# A minibinder against an F-box/LRR-repeat protein

Let's begin with the starting design, a 63-residue minibinder that sits along the edge of a sheet in its target, an F-box/LRR-repeat protein from Stephania cephalantha. Every structure and outcome here is a prediction, with no measured affinity behind it.

Target: MSCLRSINLSRSRFLSHTGLSNLVVNCQYLVEIDLSGVTKLTDLGALAISKASNLEKLWLAVCRLITDVGIGYIADGCRKLKLIDLRWCLGVGDLGVGLIAVKCEEIRSLYLSYVNVSLIFAQTLSLSC

Starting binder: MLLIIEVEIKGRRITMVSISDDSTVEDLKAYARRLVSVLRAQLPPDQPLYYRVFINGEEVEVD

The two are predicted to dock like this:
Amino acid sequence: MSCLRSINLSRSRFLSHTGLSNLVVNCQYLVEIDLSGVTKLTDLGALAISKASNLEKLWLAVCRLITDVGIGYIADGCRKLKLIDLRWCLGVGDLGVGLIAVKCEEIRSLYLSYVNVSLIFAQTLSLSC
Amino acid sequence: MLLIIEVEIKGRRITMVSISDDSTVEDLKAYARRLVSVLRAQLPPDQPLYYRVFINGEEVEVD
């Protein structure tokens, strides 16, 4: 456990923020976490991730409940971050992207999604049936 | 459409990548302009911010 450098938790349905916090605290050498598709991950989960002070790569694609607040936690705590994937993080706006770019002094790569606002509105209406 | 924004802050180069299917060049220019504006606002006034914007591999001006 304490020797883990990389963990893939993508699409985990039952990952709690408390469980994530315990993982990060006990695995102090983590440099990569894949949380893509963990759609119930909230800003409390982002706070848990922020304790991974050696984290270099973070994959958050489709984490729809994370906001600029959670990204702020990550930017403050993950000072070694070199890569972050924010594709389809619909709660993260320009502010969250900017916080990463400015505060993560080792950041090199950000993956983003441009989404046409009219398309989002149309898709939301079709799903509200 | 492929949008690349290369940003330089304190000698550190940052590459921001976005791939979109339903955007126009003007949509992506506006998005890049907005992101750069937010970055500018988050930096000290005397901190230089350099950036280059590429759409489908061609450098464009977004000012």

The binder's second strand pairs with the target's backbone, through hydrogen bonds from T15 and V17 to target R108, L110 and L112. Beside it, the binder's first helix lies against the target helix that includes D94 to V102, and binder R34 forms a salt bridge with D94. Several binder residues also gather around Y114, in a target loop.

Each mutant is compared with the parent, meaning the best design up to that point.

## Y31->F

We first make the replacement Y31->F in the binder's helix, and the modelled interface deteriorates sharply. The tyrosine rests against target Y114, whereas phenylalanine meets D94, L112 and V117 instead. Binder S18 also loses its hydrogen bonds, and S23 leaves Y114. Only a hydroxyl is gone, so we might infer that it helps keep the ring in position.

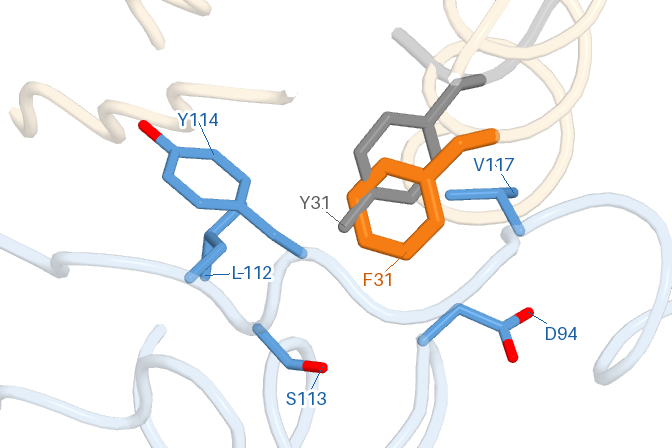
Y31->F near target D94, L112, Y114 and V117, with the old side chain gray, the new one orange and target residues blue. Dashes in these pictures mark polar contacts in a single prediction; the text follows the consensus of the predictions, so the two can differ.

## I14->A

With I14->A, on the pairing strand, the mutant comes out far behind in the prediction. Isoleucine reaches target A101 and I107, while the alanine mutant has no reliable placement on the target. A methyl group is probably too small to cover that hydrophobic patch.

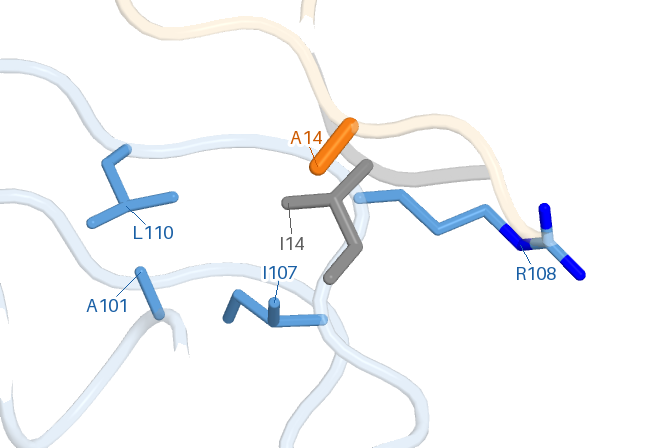
I14->A beside target A101, I107, R108 and L110.

## D22->F

The predicted effect of D22->F, in a binder loop, is strongly negative. Aspartate touches target L119, but phenylalanine finds no lasting partner. Binder M16 loses target L112, and S18 and S20 lose their contacts with Y114. Perhaps the ring disturbs a turn that suits a small polar residue.

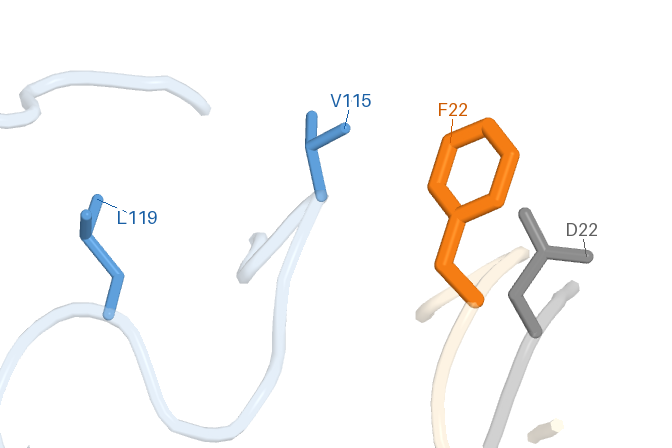
D22->F with target V115 and L119.

## L39->F

Back in the helix, the L39->F mutant is predicted to bind much more weakly. Leucine lies over target G98, and with phenylalanine the docking becomes uncertain. A glycine lets the opposing helix come close, which may leave no room for a ring.

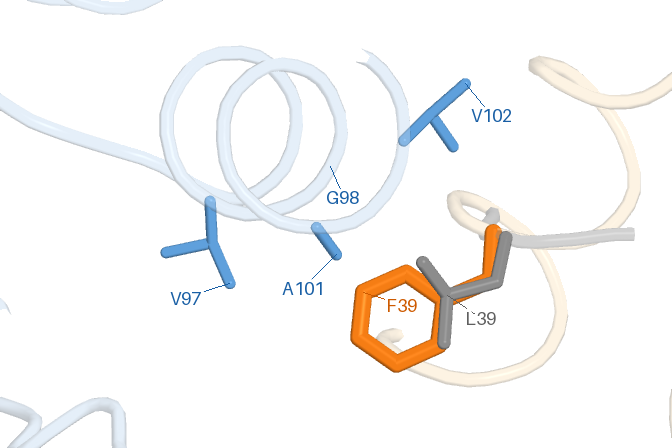
L39->F opposite target V97, G98, A101 and V102.

## L39->R

At the same position, L39->R falls far behind in the prediction. Leucine's contact with target G98 gives way to a complex that cannot be modelled with confidence. Arginine is long and charged, and this close, nonpolar surface likely accommodates neither property.

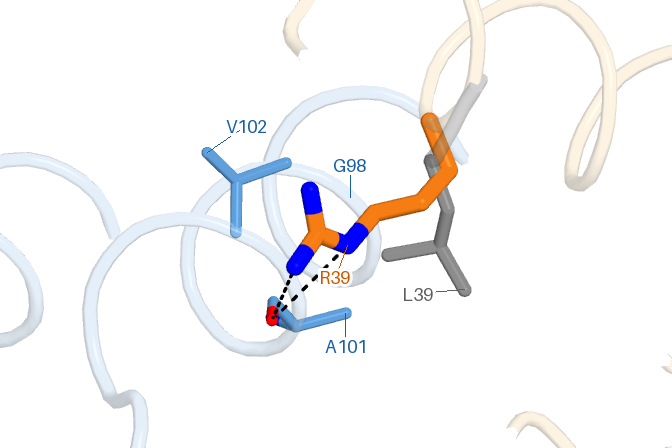
L39->R facing target G98, A101 and V102.

## S18->Q

Now take S18->Q, for which the modelled interface deteriorates greatly. This strand serine hydrogen-bonds to the backbone of target L112 and Y114, and the glutamine mutant has no dependable binding mode. Glutamine can make hydrogen bonds too, but is probably too long for a site so near the target's backbone.

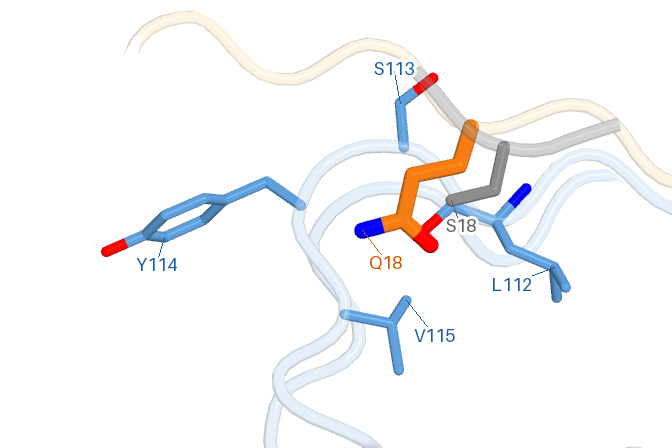
S18->Q alongside target L112, S113, Y114 and V115.

## V38->A

The helix replacement V38->A comes out ahead in the prediction. Valine and alanine both touch target D94, so the contacts don't explain the gain. Alanine generally suits a helix better than branched valine does, which may contribute. This mutant becomes the parent.

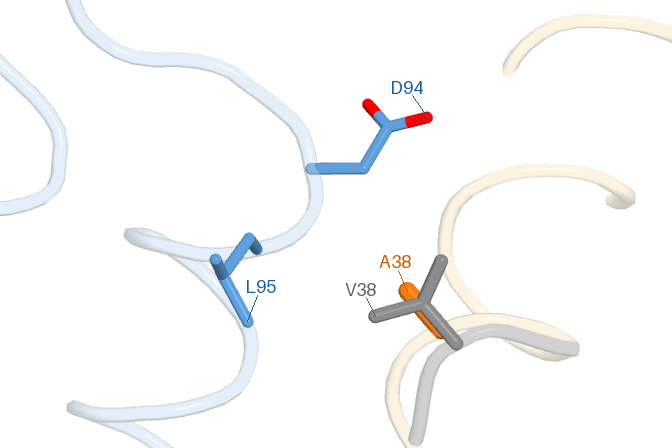
V38->A next to target D94 and L95.

## M16->W

For M16->W, the predicted effect is large and negative. In the starting design, this strand methionine lies among target V97, L110 and L112, and with tryptophan no convincing arrangement emerges. A flexible chain can adapt to such a hydrophobic cluster, where a rigid double ring presumably crowds it.

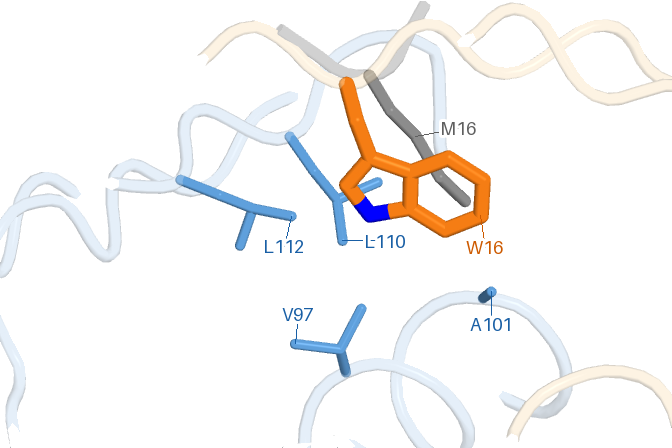
M16->W among target V97, A101, L110 and L112.

## R12->L

R12->L gives a mutant predicted to bind far more weakly. Arginine, on the pairing strand, hydrogen-bonds to the backbone of target A101 and E105 and lies against E105 and E106. The leucine mutant cannot be placed with confidence. Its side chain offers neither hydrogen bonds nor a positive charge, both of which seem suited to this acidic loop.

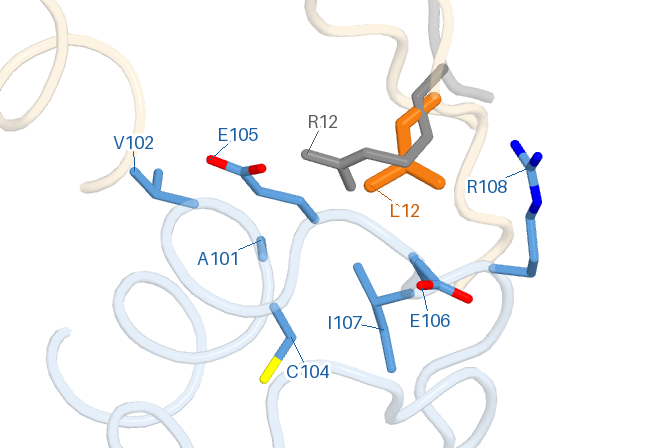
R12->L near target A101, E105, E106 and R108, with the mutant superimposed on the parent's pose.

## S18->E and L43->K

Here S18->E and L43->K arrive together, and the mutant lands far behind in the prediction. In the parent, serine bonds to the backbone of target L112 and Y114, and the loop leucine touches V102. With both replaced, the binder's position is uncertain. Glutamate resembles the glutamine we just saw and is a plausible cause, but we cannot separate the two replacements.

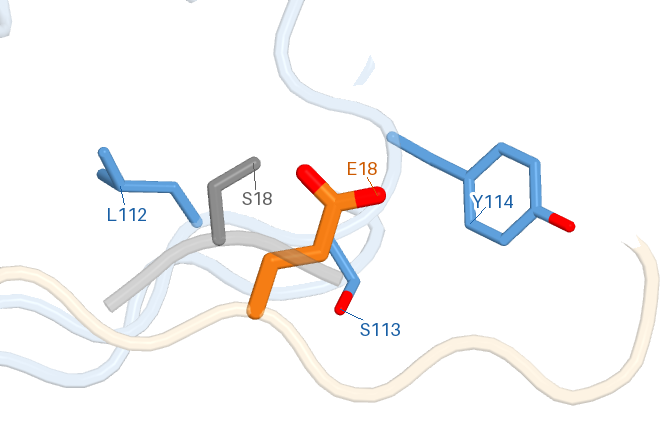
S18->E beside target L112, S113 and Y114.

## L28->N

With L28->N in the helix, the modelled interface is about as good as before. Leucine touches target Y114, while asparagine has no consistent contact, and binder S18 loses its bond to target L112. Neither interaction seems essential here. We keep the parent.

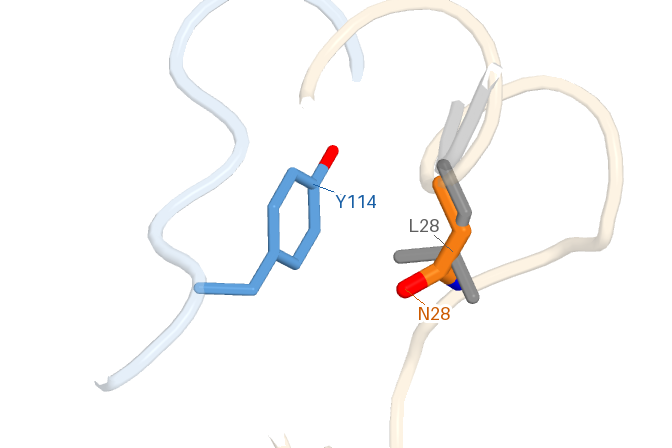
L28->N with target Y114.

## Y31->E

Returning to position 31, Y31->E has a strongly negative predicted effect. Glutamate still touches target Y114, as tyrosine does, but binder S18 loses its bond to target L112 and R34 lies less closely against D94. A negative charge near D94 may be unwelcome. Taken with the phenylalanine mutant, this suggests that the site favors both ring and hydroxyl.

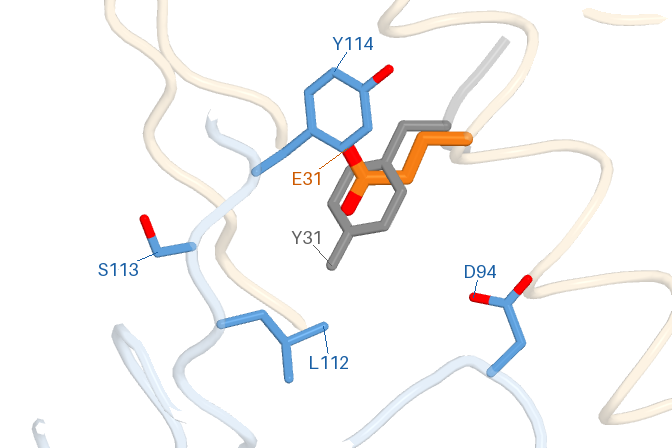
Y31->E near target D94, L112, S113 and Y114.

## Q42->E

Q42->E, late in the helix, comes out roughly level in the prediction. In the parent, glutamine touches target G98 and donates hydrogen bonds to the backbone of L95 and L99. Glutamate cannot donate these, but keeps G98 and adds V102. Meanwhile binder L35 trades target D94 for L112, and M16 loses V97. The changes may offset one another, and the parent stays.

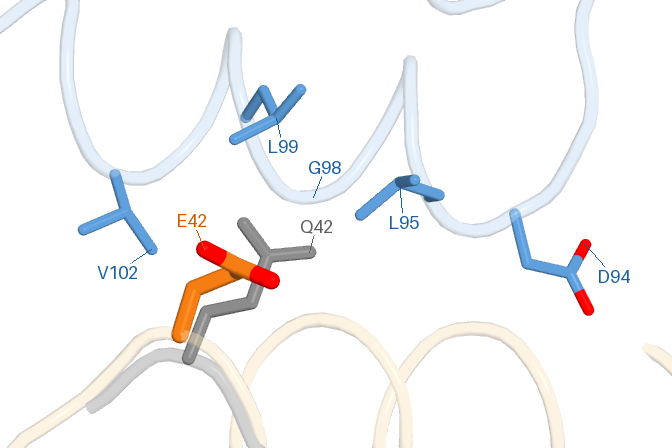
Q42->E along target D94, L95, G98, L99 and V102.

## L39->V

With L39->V, the modelled interface improves. The parent's leucine only grazes target G98, A101 and V102, while valine settles against A101. Binder Y31 gains contact with target S113, including a backbone hydrogen bond, and L35 shifts from D94 to L112, although Q42 gives up its hydrogen bonds. Recalling phenylalanine and arginine, we can infer that a compact side chain seats this helix better. We carry V39 forward.

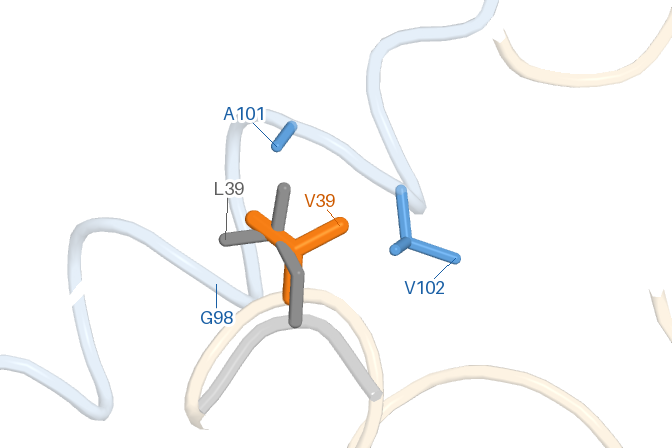
L39->V opposite target G98, A101 and V102.

## L35->G

One helical turn earlier, L35->G is predicted to bind much more weakly. Leucine contacts target V97 and L112, and the glycine mutant has no trustworthy docking. Removing the side chain probably leaves a hydrophobic cavity, and glycine may also loosen the helix.

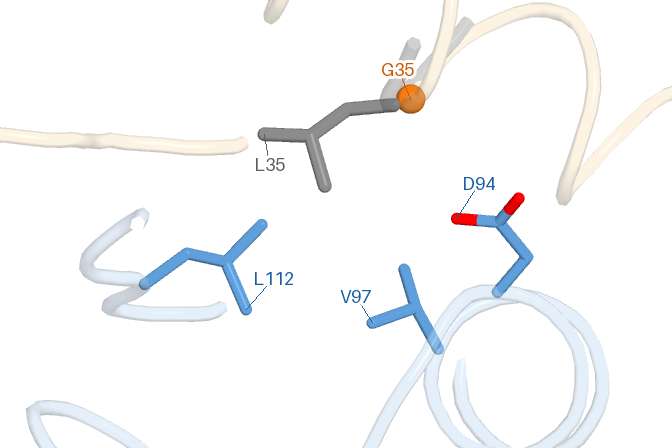
L35->G facing target D94, V97 and L112.

## I14->V

The predicted effect of I14->V is about neutral. Valine keeps isoleucine's contact with target I107 but loses A101, as does binder V39. Elsewhere, binder R12 gains target I107 and M16 gains L112. Valine apparently retains enough hydrophobic bulk where alanine does not. The parent keeps its isoleucine.

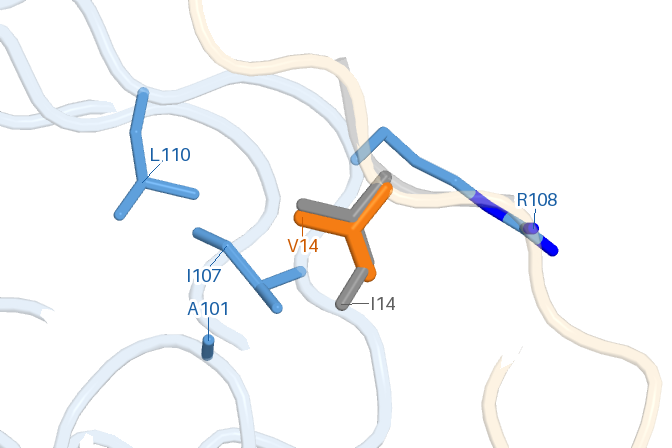
I14->V beside target A101, I107, R108 and L110.

## L43->R

In the loop after the helix, L43->R leaves predicted binding essentially unchanged. Arginine touches target V102 as leucine does, though binder R12 loses its bond to target A101. The charged tip can probably stay in solvent. That tolerance adds to our suspicion of S18->E in the earlier pair, although lysine alone is untested. We stay with the parent.

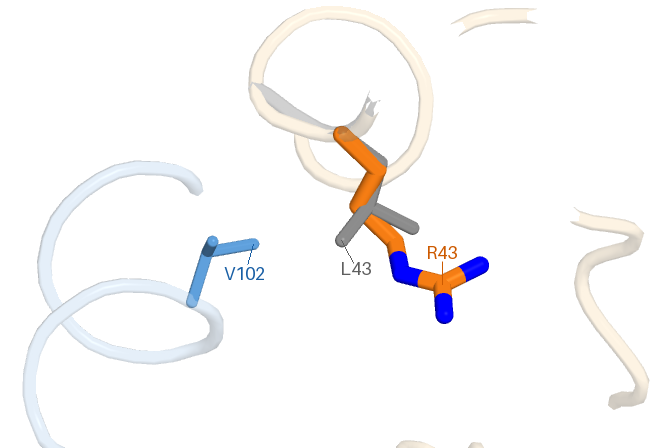
L43->R against target V102.

## V17->M

On the strand, V17->M is neither clearly ahead nor behind in the prediction. Both residues touch target Y111 and make backbone hydrogen bonds with L110 and L112. Those bonds need no particular side chain, which may explain the tolerance. The parent is retained.

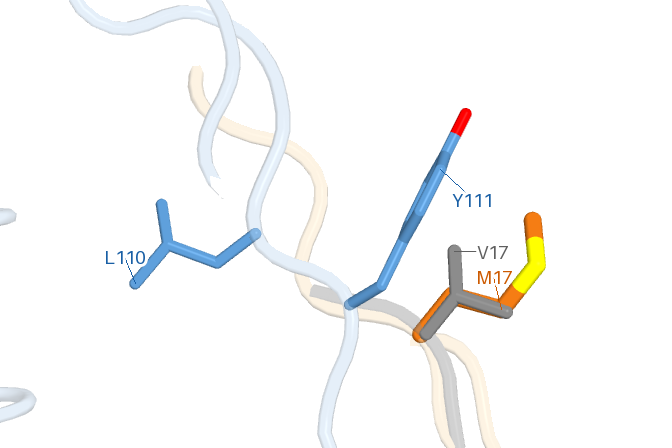
V17->M with target L110 and Y111.

## V17->Y and S18->V

Combining V17->Y with S18->V gives a mutant predicted to bind more tightly. Tyrosine preserves the backbone pairing and the contact with target Y111. At binder position 18, valine exchanges serine's hydrogen bonds for close contact with target L112, S113 and Y114. Binder I19 now makes backbone hydrogen bonds with L112 and Y114, while M16 loses target L110 and Y31 loses S113.

Both new residues suit a strand, and valine is compact where glutamine and glutamate are long. The extended pairing may explain the gain, but neither replacement can be credited alone. Both are kept.

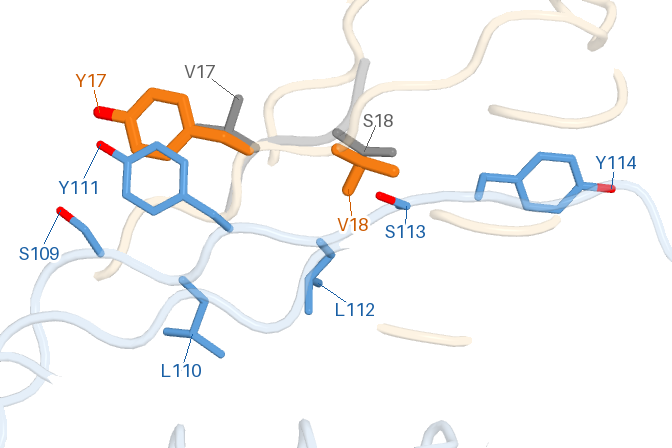
V17->Y and S18->V along target S109, L110, Y111, L112, S113 and Y114.

## The resulting design

The best design overall carries V17->Y, S18->V, V38->A and L39->V. It comes out far ahead of the start in the prediction, with a confidently modelled interface.

Final binder: MLLIIEVEIKGRRITMYVISDDSTVEDLKAYARRLVSAVRAQLPPDQPLYYRVFINGEEVEVD

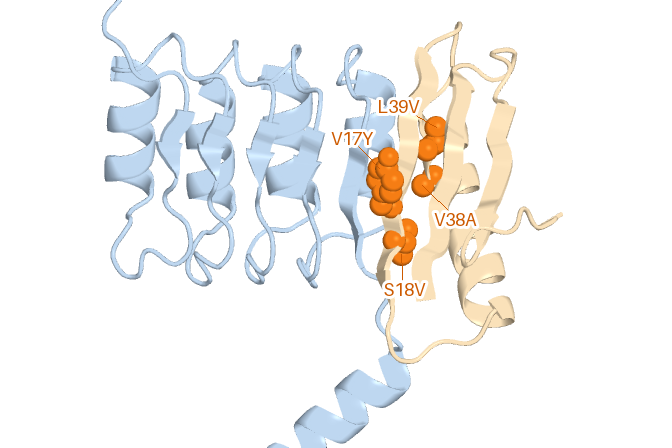
The whole final complex, with the target pale blue, the binder pale orange and side chains that differ from the start as orange spheres.

## What this target wants

The predictions favor a binder strand that pairs with the target from R108 to Y114, through binder positions 15, 17 and 19. Along it, they favor arginine at 12 for the acidic loop, isoleucine or valine at 14, and flexible methionine at 16. Position 17 accepts varied side chains. Position 18 suits a small one, with valine alongside Y17 the best combination seen.

On the binder's helix, they favor tyrosine at 31 against target Y114, leucine at 35 against V97, and compact alanine and valine at 38 and 39. The salt bridge from R34 to target D94 persists, though its contribution is untested. Positions 28, 42 and 43 tolerate the polar or charged residues tried singly.

The predictions argue against bulky rings at binder positions 16, 22 and 39, long polar or charged side chains at 18 and 39, stripping down 14 or 35, and giving up R12 or Y31.